Nanobody design against a methyltransferase small domain-containing protein

The target is a methyltransferase small domain-containing protein from Endopterygota.

Target sequence, possibly a single domain: MEELKNAAYFTEYEDLEVHEIMLRDRPRQEAYKNAIMNNTSLFRDKVVMDVGAGTGILSVFCAKAGAKLVYAVEASNLAKVALSVIEENNLTSIVKVCLIL

Starting nanobody, numbered sequentially along its chain: EVQLVESGGGLVQAGGFLRLSCELRGSTFSNYVMAWFRQAPGKEREFVAGMGWIAFAVEFVKGRFTISRDNAKSTVYLQMSSLKPEDTAIYFCARLTNTMVVDDPDAFDYWGRGTQVTVSS

Here is the predicted structure of the unmutated complex.
């Protein structure tokens, strides 16, 4: 019970940090998007592992570039955000969010 | 002086099992994706299974092969069960470069010499 309560508590604080990180990381995210989408032949029919997937946006780009399977690996509460992003993009059959403990 | 040393191959009857081992020497182990590839005679080398923070495998092994790792021994394992004659190949252990694509042989910078697995009917 104590561990579950502590996890929920840190989750709320991580959500505030997630918002700030996402706002600061937009230029880097756009650069990664362009690199992936301009090189789709490197991803077509490949298995991709996105370590530290964060919000999952790079995993979405890899899937849209034609990857057959993407593992979005995230250890933090950002995994909840990644799940929502993957679902909203209709990519749950291709992108698998993996929480490392 | 990075070295990958495979062991555990051999001859086995169909339906049997083998456990392959791959020890990484001369480098840190715990932060790398390690993978098994196989190459049948006259065929190109193909990805079988990999493991970094998670394990992943290709469809054609359909849960018959399980990859695992022991960080204390710097070793990755491939537990092979329900073996079929079409699994006959040289099995190679490899270490991924720092890239997102994990099933392409060109993404791996260190390779073992391979261990032969032969499955008789």
């Amino acid at each position: 019970m104590e561990e579950l309560k502590n996890a929920a508590y840190f989750t709320e604080y991580e959500d505030l940090e997630v918002h700030e990180i996402m706002l600061r990381d937009r230029p880097r995210q756009e650069a990664y998007k362009n690199a992936i989408m301009n090189n789709t032949s490197l991803f077509r029919d490949k298995v991709v592992m996105d370590v530290g997937a964060g919000t999952g946006i790079l995993s979405v780009f890899c899937a849209k570039a034609g990857a057959k399977l993407v593992y979005a690996v995230e250890a933090s509460n950002l995994a909840k955000v990644a799940l929502s992003v993957i679902e909203e993009n209709n990519l749950t059959s291709i992108v698998k969010v993996c929480l490392i403990l | 002086e990075v070295q990958l040393v495979e062991s555990g191959g051999g001859l086995v009857q169909a339906g049997g099992f083998l456990r392959l081992s791959c020890e990484l020497r001369g480098s840190t182990f715990s932060n790398y994706v390690m993978a098994w590839f196989r190459q049948a005679p006259g065929k190109e080398r193909e990805f079988v299974a990999g493991m970094g923070w998670i394990a992943f495998a290709v469809e054609f092994v359909k849960g018959r092969f399980t990859i695992s790792r022991d960080n204390a021994k710097s070793t990755v394992y491939l537990q092979m069960s329900s073996l079929k004659p079409e699994d006959t190949a040289i099995y190679f252990c490899a270490r991924l470069t720092n890239t997102m694509v994990v099933d392409d042989p060109d993404a791996f910078d260190y390779w073992g010499r391979g261990t032969q697995v032969t499955v008789s009917s």

Every structure and binding outcome here comes from computational prediction, not measurement.

Q: What do the nanobody replacements V33K, A57H and V101I do?

A: The variant is expected to be a weaker binder, so the starting design remains the current lead. There, Val33 in the CDR1 loop grazes target Met49, Ala57 in CDR2 grazes target Tyr71, and Val101 in CDR3 rests against target Phe43 and Lys46. The variant cannot be placed reliably, so its contacts offer no explanation.

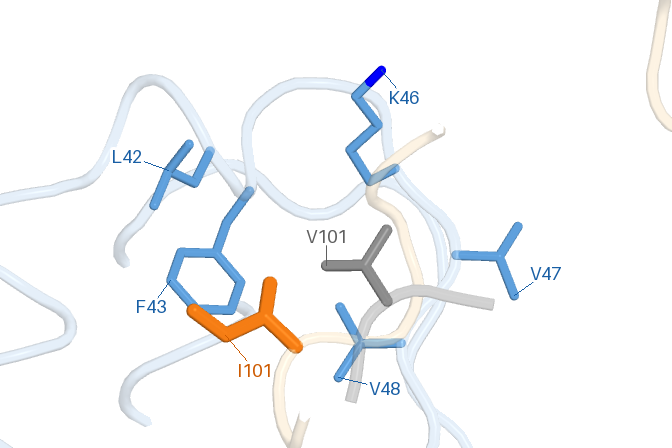
V101I overlaid on the lead's pose, with the old side chain gray, the new one orange, and target residues including Phe43 and Lys46 blue. Here and below, any dashes link polar atoms that lie close in one sampled model; the text counts only contacts that most of the models share.

Q: How do M100Q, V102A and D104Y fare in CDR3?

A: A weaker binder is expected. Met100 normally nestles against target Val48, Asp50 and Cys62, Val102 touches target Val47, and Asp104 forms a salt bridge with target Lys46. No dependable pose emerges, but added polarity, reduced bulk and lost charge could each cost something.

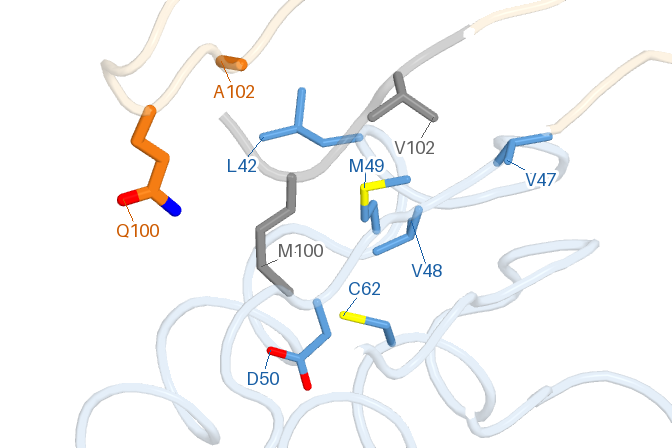
M100Q and V102A overlaid near target Val47, Val48 and Cys62.

Q: What about F56L, M100L and V101I?

A: This too is expected to be a weaker binder, with uncertain placement. Phe56 in CDR2 lies against target Met49 and Tyr71, and leucine lacks its flat ring. All three replacements stay hydrophobic, which suggests that shape matters too.

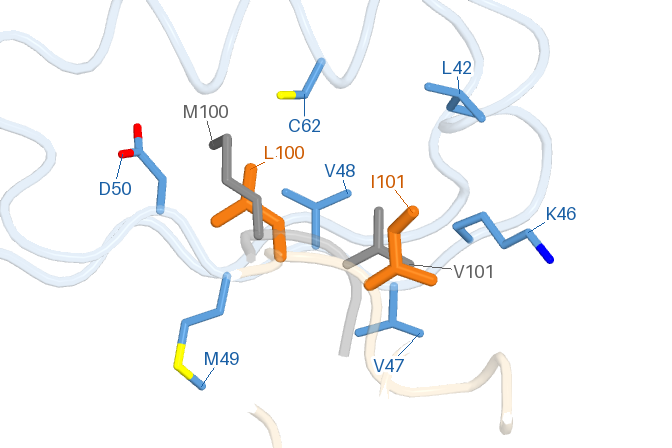
M100L and V101I overlaid near target Lys46, Val48 and Cys62.

Q: What follows from F56M, M100W and D103W?

A: The result is expected to be a much weaker binder. Met100 and Asp103 hydrogen-bond to the target backbone at Met49 and Val47, respectively. Two tryptophans might crowd this close approach, though there is no trustworthy pose to check.

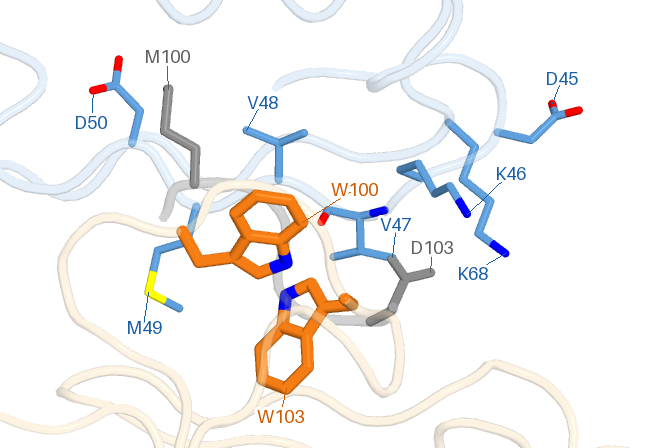
M100W and D103W overlaid near target Lys46, Val47 and Met49.

Q: How does the lead respond to F56L, A57L and D104P?

A: It is expected to become a weaker binder. The ring beside target Tyr71 and the charge facing target Lys46 both disappear. Either loss could matter, but the new contacts are unresolved.

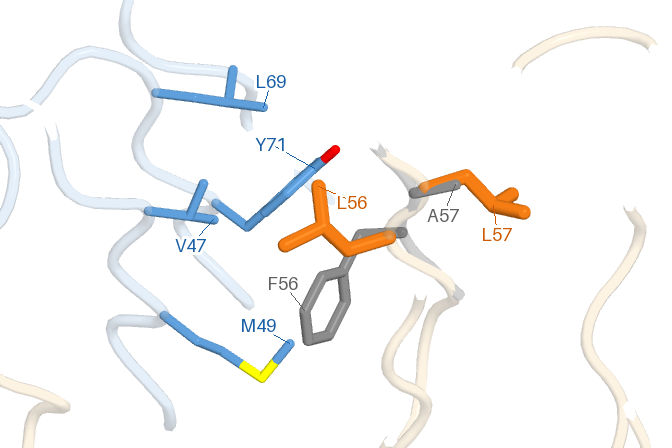
F56L and A57L overlaid near target Met49 and Tyr71.

Q: What happens with V33F, I54V and V101P?

A: A far weaker binder is expected, with no clear docking position. Ile54 in CDR2 sits among target Met49, Tyr71, Val73 and Cys98, and valine trims it by one carbon. Proline at 101 might distort CDR3 between two residues that hydrogen-bond to a target strand, although this round cannot isolate that effect.

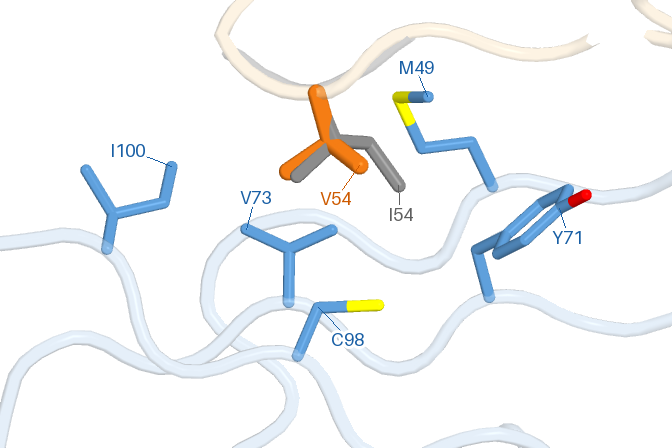
I54V overlaid near target Met49, Tyr71, Val73 and Cys98.

Q: Where do A57L, D103Y and D104H take the design?

A: They are expected to make it a weaker binder. Both aspartates beside target Lys46 are replaced, plausibly reducing attraction to its positive charge. Where the new rings settle is unclear.

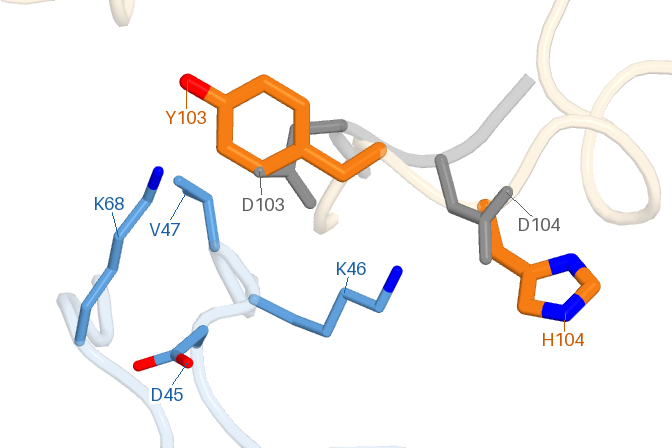
D103Y and D104H overlaid near target Lys46 and Val47.

Q: And F56W, V102N and D103E?

A: This variant is expected to be a much weaker binder. Its arrangement is uncertain, but it enlarges the ring beside target Tyr71, puts a polar group where Val102 meets target Val47, and lengthens the acid at 103. Keeping that charge is apparently not enough in this combination.

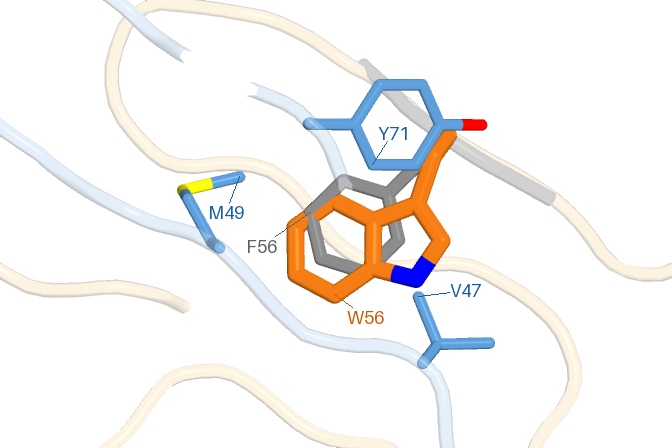
F56W overlaid near target Val47, Met49 and Tyr71.

Q: What comes of I54V, A57Q and D103R?

A: Again, a far weaker binder is expected. Arginine reverses the charge next to target Lys46 and may forfeit the hydrogen bond to target Val47. Without a reliable structure, this remains an inference.

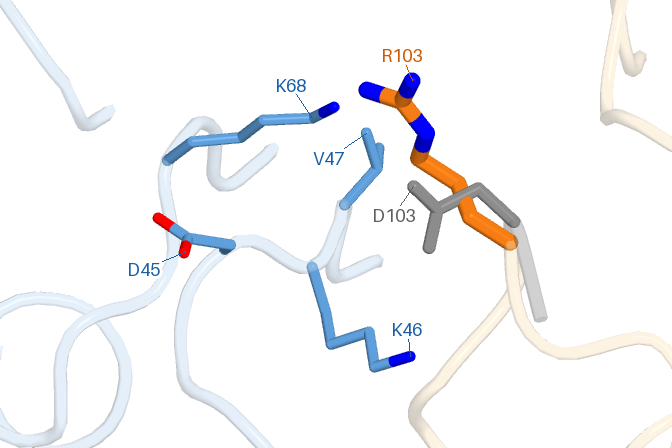
D103R overlaid near target Lys46, Val47 and Lys68.

Q: What if I54V comes with D103Y and D104Q?

A: The design is expected to be a weaker binder, and its contacts cannot be assigned. As with the earlier tyrosine and histidine pair, two acids vanish from beside target Lys46, consistent with a role for negative charge there.

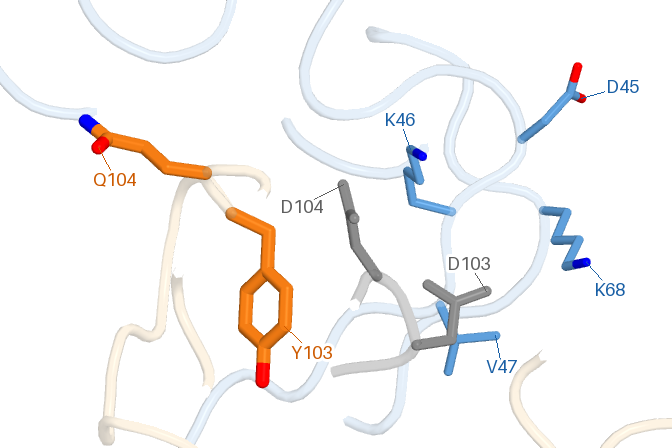
D103Y and D104Q overlaid near target Lys46 and Val47.

Q: What is the effect of M100L, V101M and V102L?

A: They are expected to give a much weaker binder, with no settled pose. In the lead, Met100 and Val102 pair backbone to backbone with target Met49 and Val47, like neighboring strands in a sheet. Reshaping three consecutive side chains may spoil the fit that supports this pairing.

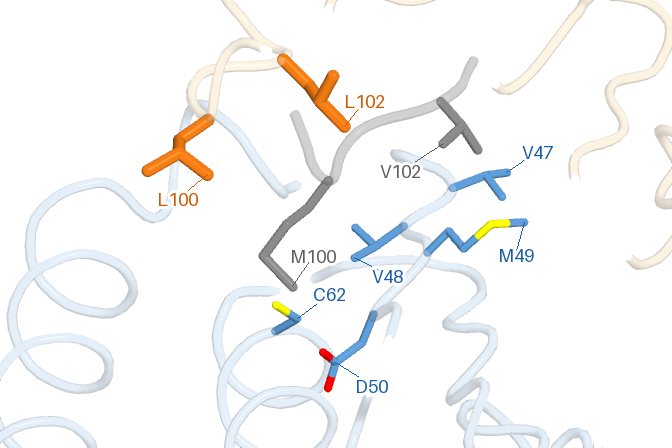
M100L and V102L overlaid near target Val47, Met49 and Cys62.

Q: How do I54F, V101P and V102I turn out?

A: A much weaker binder is expected. Phenylalanine adds bulk where Ile54 meets target Tyr71 and Cys98, and proline again constrains the pairing stretch of CDR3. Both are possible causes, but the complex is too uncertain to tell.

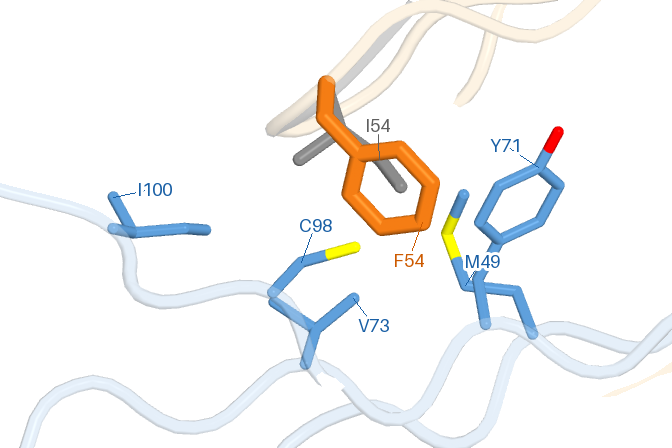
I54F overlaid near target Met49, Tyr71 and Cys98.

Q: What do F56I, V101H and D104N bring?

A: This combination is expected to be a far weaker binder, with unknown contacts. It removes the ring beside target Tyr71, puts a more polar residue by target Phe43, and neutralizes the partner of target Lys46. Several small losses may add up.

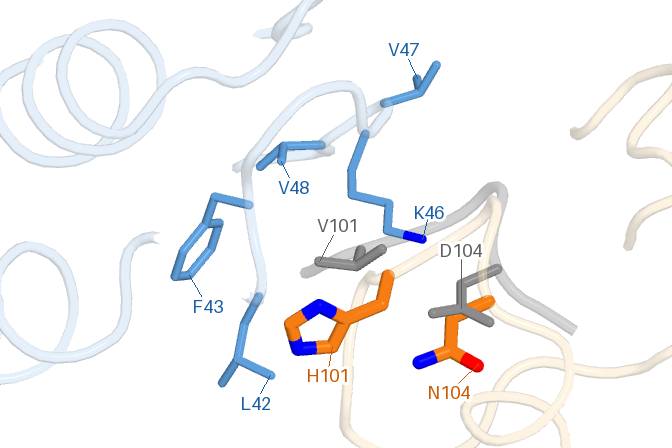
V101H and D104N overlaid near target Phe43 and Lys46.

Q: How about W53V, A57I and D104E?

A: The variant is expected to be a weaker binder, so the starting design still leads. Trp53 in CDR2 covers target Val51 and Ile100, which a small valine may struggle to reach. Glutamate keeps the charge at 104, but no credible pose shows whether the salt bridge survives.

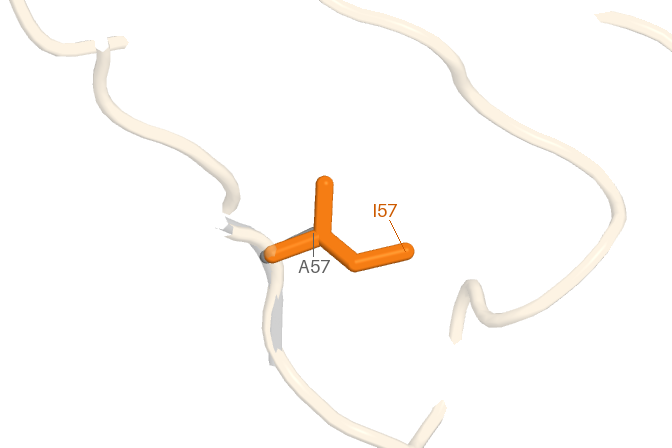
A57I overlaid on the lead's pose, with no target residue near enough to draw.

Q: What happens with V33Y, W53Y and V102I?

A: This design is expected to be a much stronger binder and becomes the current lead. Tyr33 presses against target Met49, which valine only grazed. Ile102 keeps the backbone hydrogen bond and packing with target Val47 and also reaches Met49. Tyr53 retains target Val51 but loses target Ile100, while the unchanged Phe56 gains target Val47 and Leu69.

Fuller coverage of these hydrophobic strand residues plausibly explains the gain, though no single replacement can take the credit. V102I also appeared in a rejected variant, a reminder that a combination's outcome need not apply to each member.

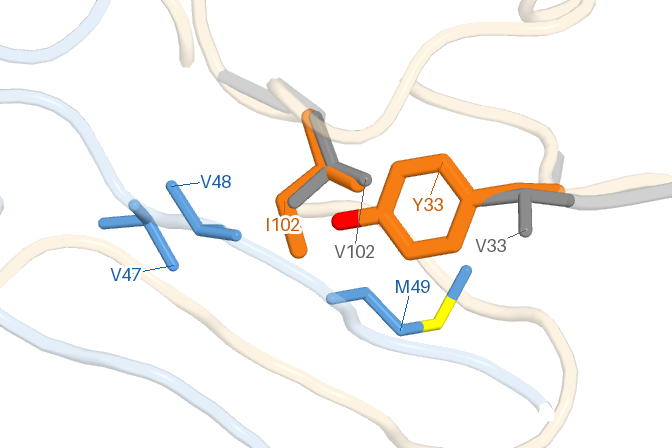
V102I and V33Y beside target Val47, Val48 and Met49.

Q: What do I54V, F56Y and D106S do to this lead?

A: A stronger binder is expected, and all three are carried forward. Val54 keeps isoleucine's contacts with target Met49, Tyr71 and Cys98, so the shorter side chain seems sufficient here despite its three earlier rejections. Tyr56 adds a hydroxyl while preserving the ring against target Val47, Leu69 and Tyr71. Position 106 in CDR3 has no lasting contact before or after. These unchanged contacts do not explain the gain.

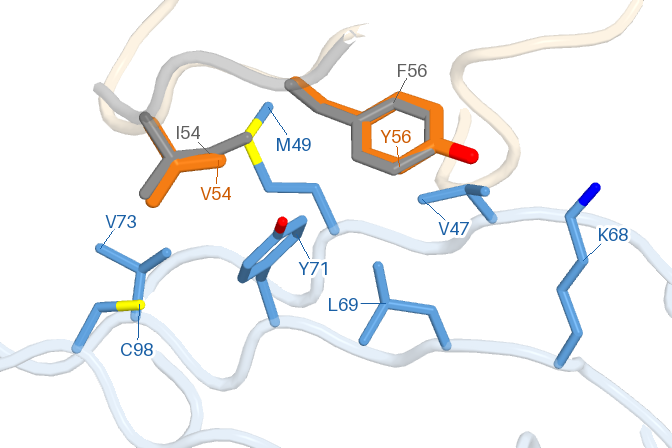
I54V and F56Y beside target Met49, Leu69, Tyr71 and Cys98.

Q: How do Y33K, I102E and D104P fare?

A: The variant is expected to be a comparable binder, and the current lead stays. Lys33 and Glu102 lose the contacts their predecessors made with target Met49 and, for 102, Val47. Pro104 trades the salt bridge for a contact with target Tyr32. The nanobody adopts a different pose, so the tie does not show that the original interface tolerates these replacements.

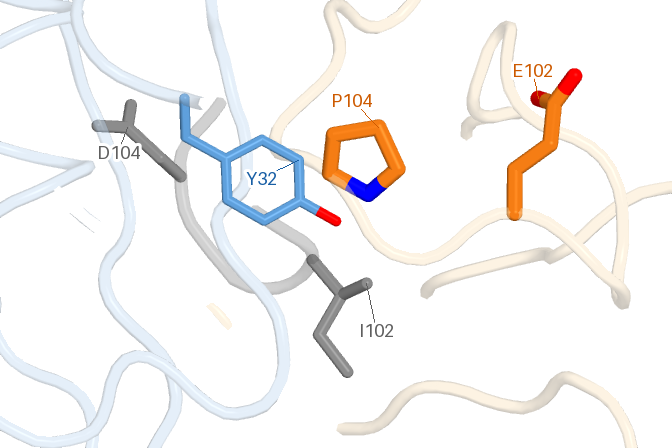
I102E and D104P with target Tyr32, the old binder overlaid on the new pose.

Q: What follows from Y53D, M100P and I102V?

A: This is expected to be a far weaker binder and is set aside. In the current lead, Tyr53 touches target Val51, Val73 and Ile100, a greasy patch ill suited to aspartate. Proline lacks a backbone amide hydrogen and may disrupt pairing with target Met49, while valine shortens the reach of position 102. With no reliable pose, these reasons are tentative.

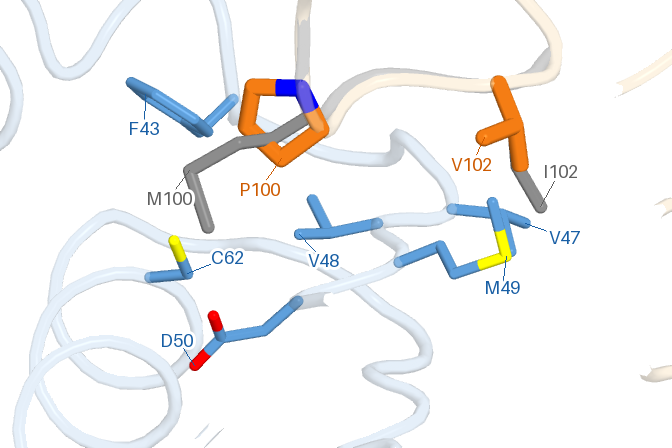
M100P and I102V overlaid near target Val47, Met49 and Cys62.

Q: What comes of F29L, A55T and A107S?

A: The design is expected to be a stronger binder and takes over as the current lead. Thr55 in CDR2 only brushes target Tyr71, as alanine did, and positions 29 in CDR1 and 107 in CDR3 make no persistent contact in either form. The contacts leave the gain unexplained, though an effect on loop shape is possible.

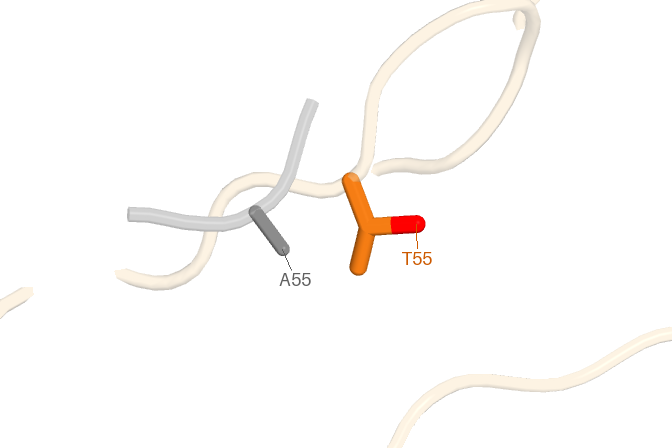
A55T, with no target residue near enough to draw.

The best design carries F29L, V33Y, W53Y, I54V, A55T, F56Y, V102I, D106S and A107S. Its interface is modelled with confidence, and it is expected to be a much stronger binder than the start.

Final sequence: EVQLVESGGGLVQAGGFLRLSCELRGSTLSNYYMAWFRQAPGKEREFVAGMGYVTYAVEFVKGRFTISRDNAKSTVYLQMSSLKPEDTAIYFCARLTNTMVIDDPSSFDYWGRGTQVTVSS

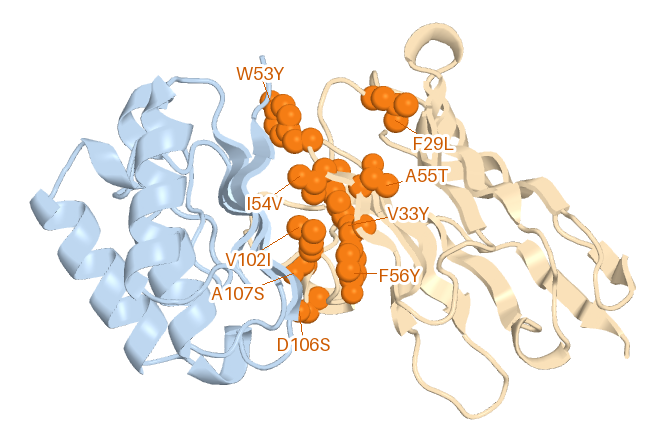
The final complex, with the target pale blue, the binder pale orange and the changed side chains as orange spheres.

The predictions favor a CDR3 that hydrogen-bonds along the target backbone at Val47 and Met49, with hydrophobic Met100, Val101 and Ile102 followed by acidic Asp103 and Asp104 beside target Lys46. They also favor tyrosines at binder positions 33, 53 and 56 and a compact aliphatic residue at 54, together covering the target's hydrophobic face around Met49, Val51 and Tyr71. They disfavor combinations that put proline at binder position 100 or 101, replace Met100 or Asp103, or remove the ring at 53 or 56. Because replacements always came in threes, each single-position preference remains an inference.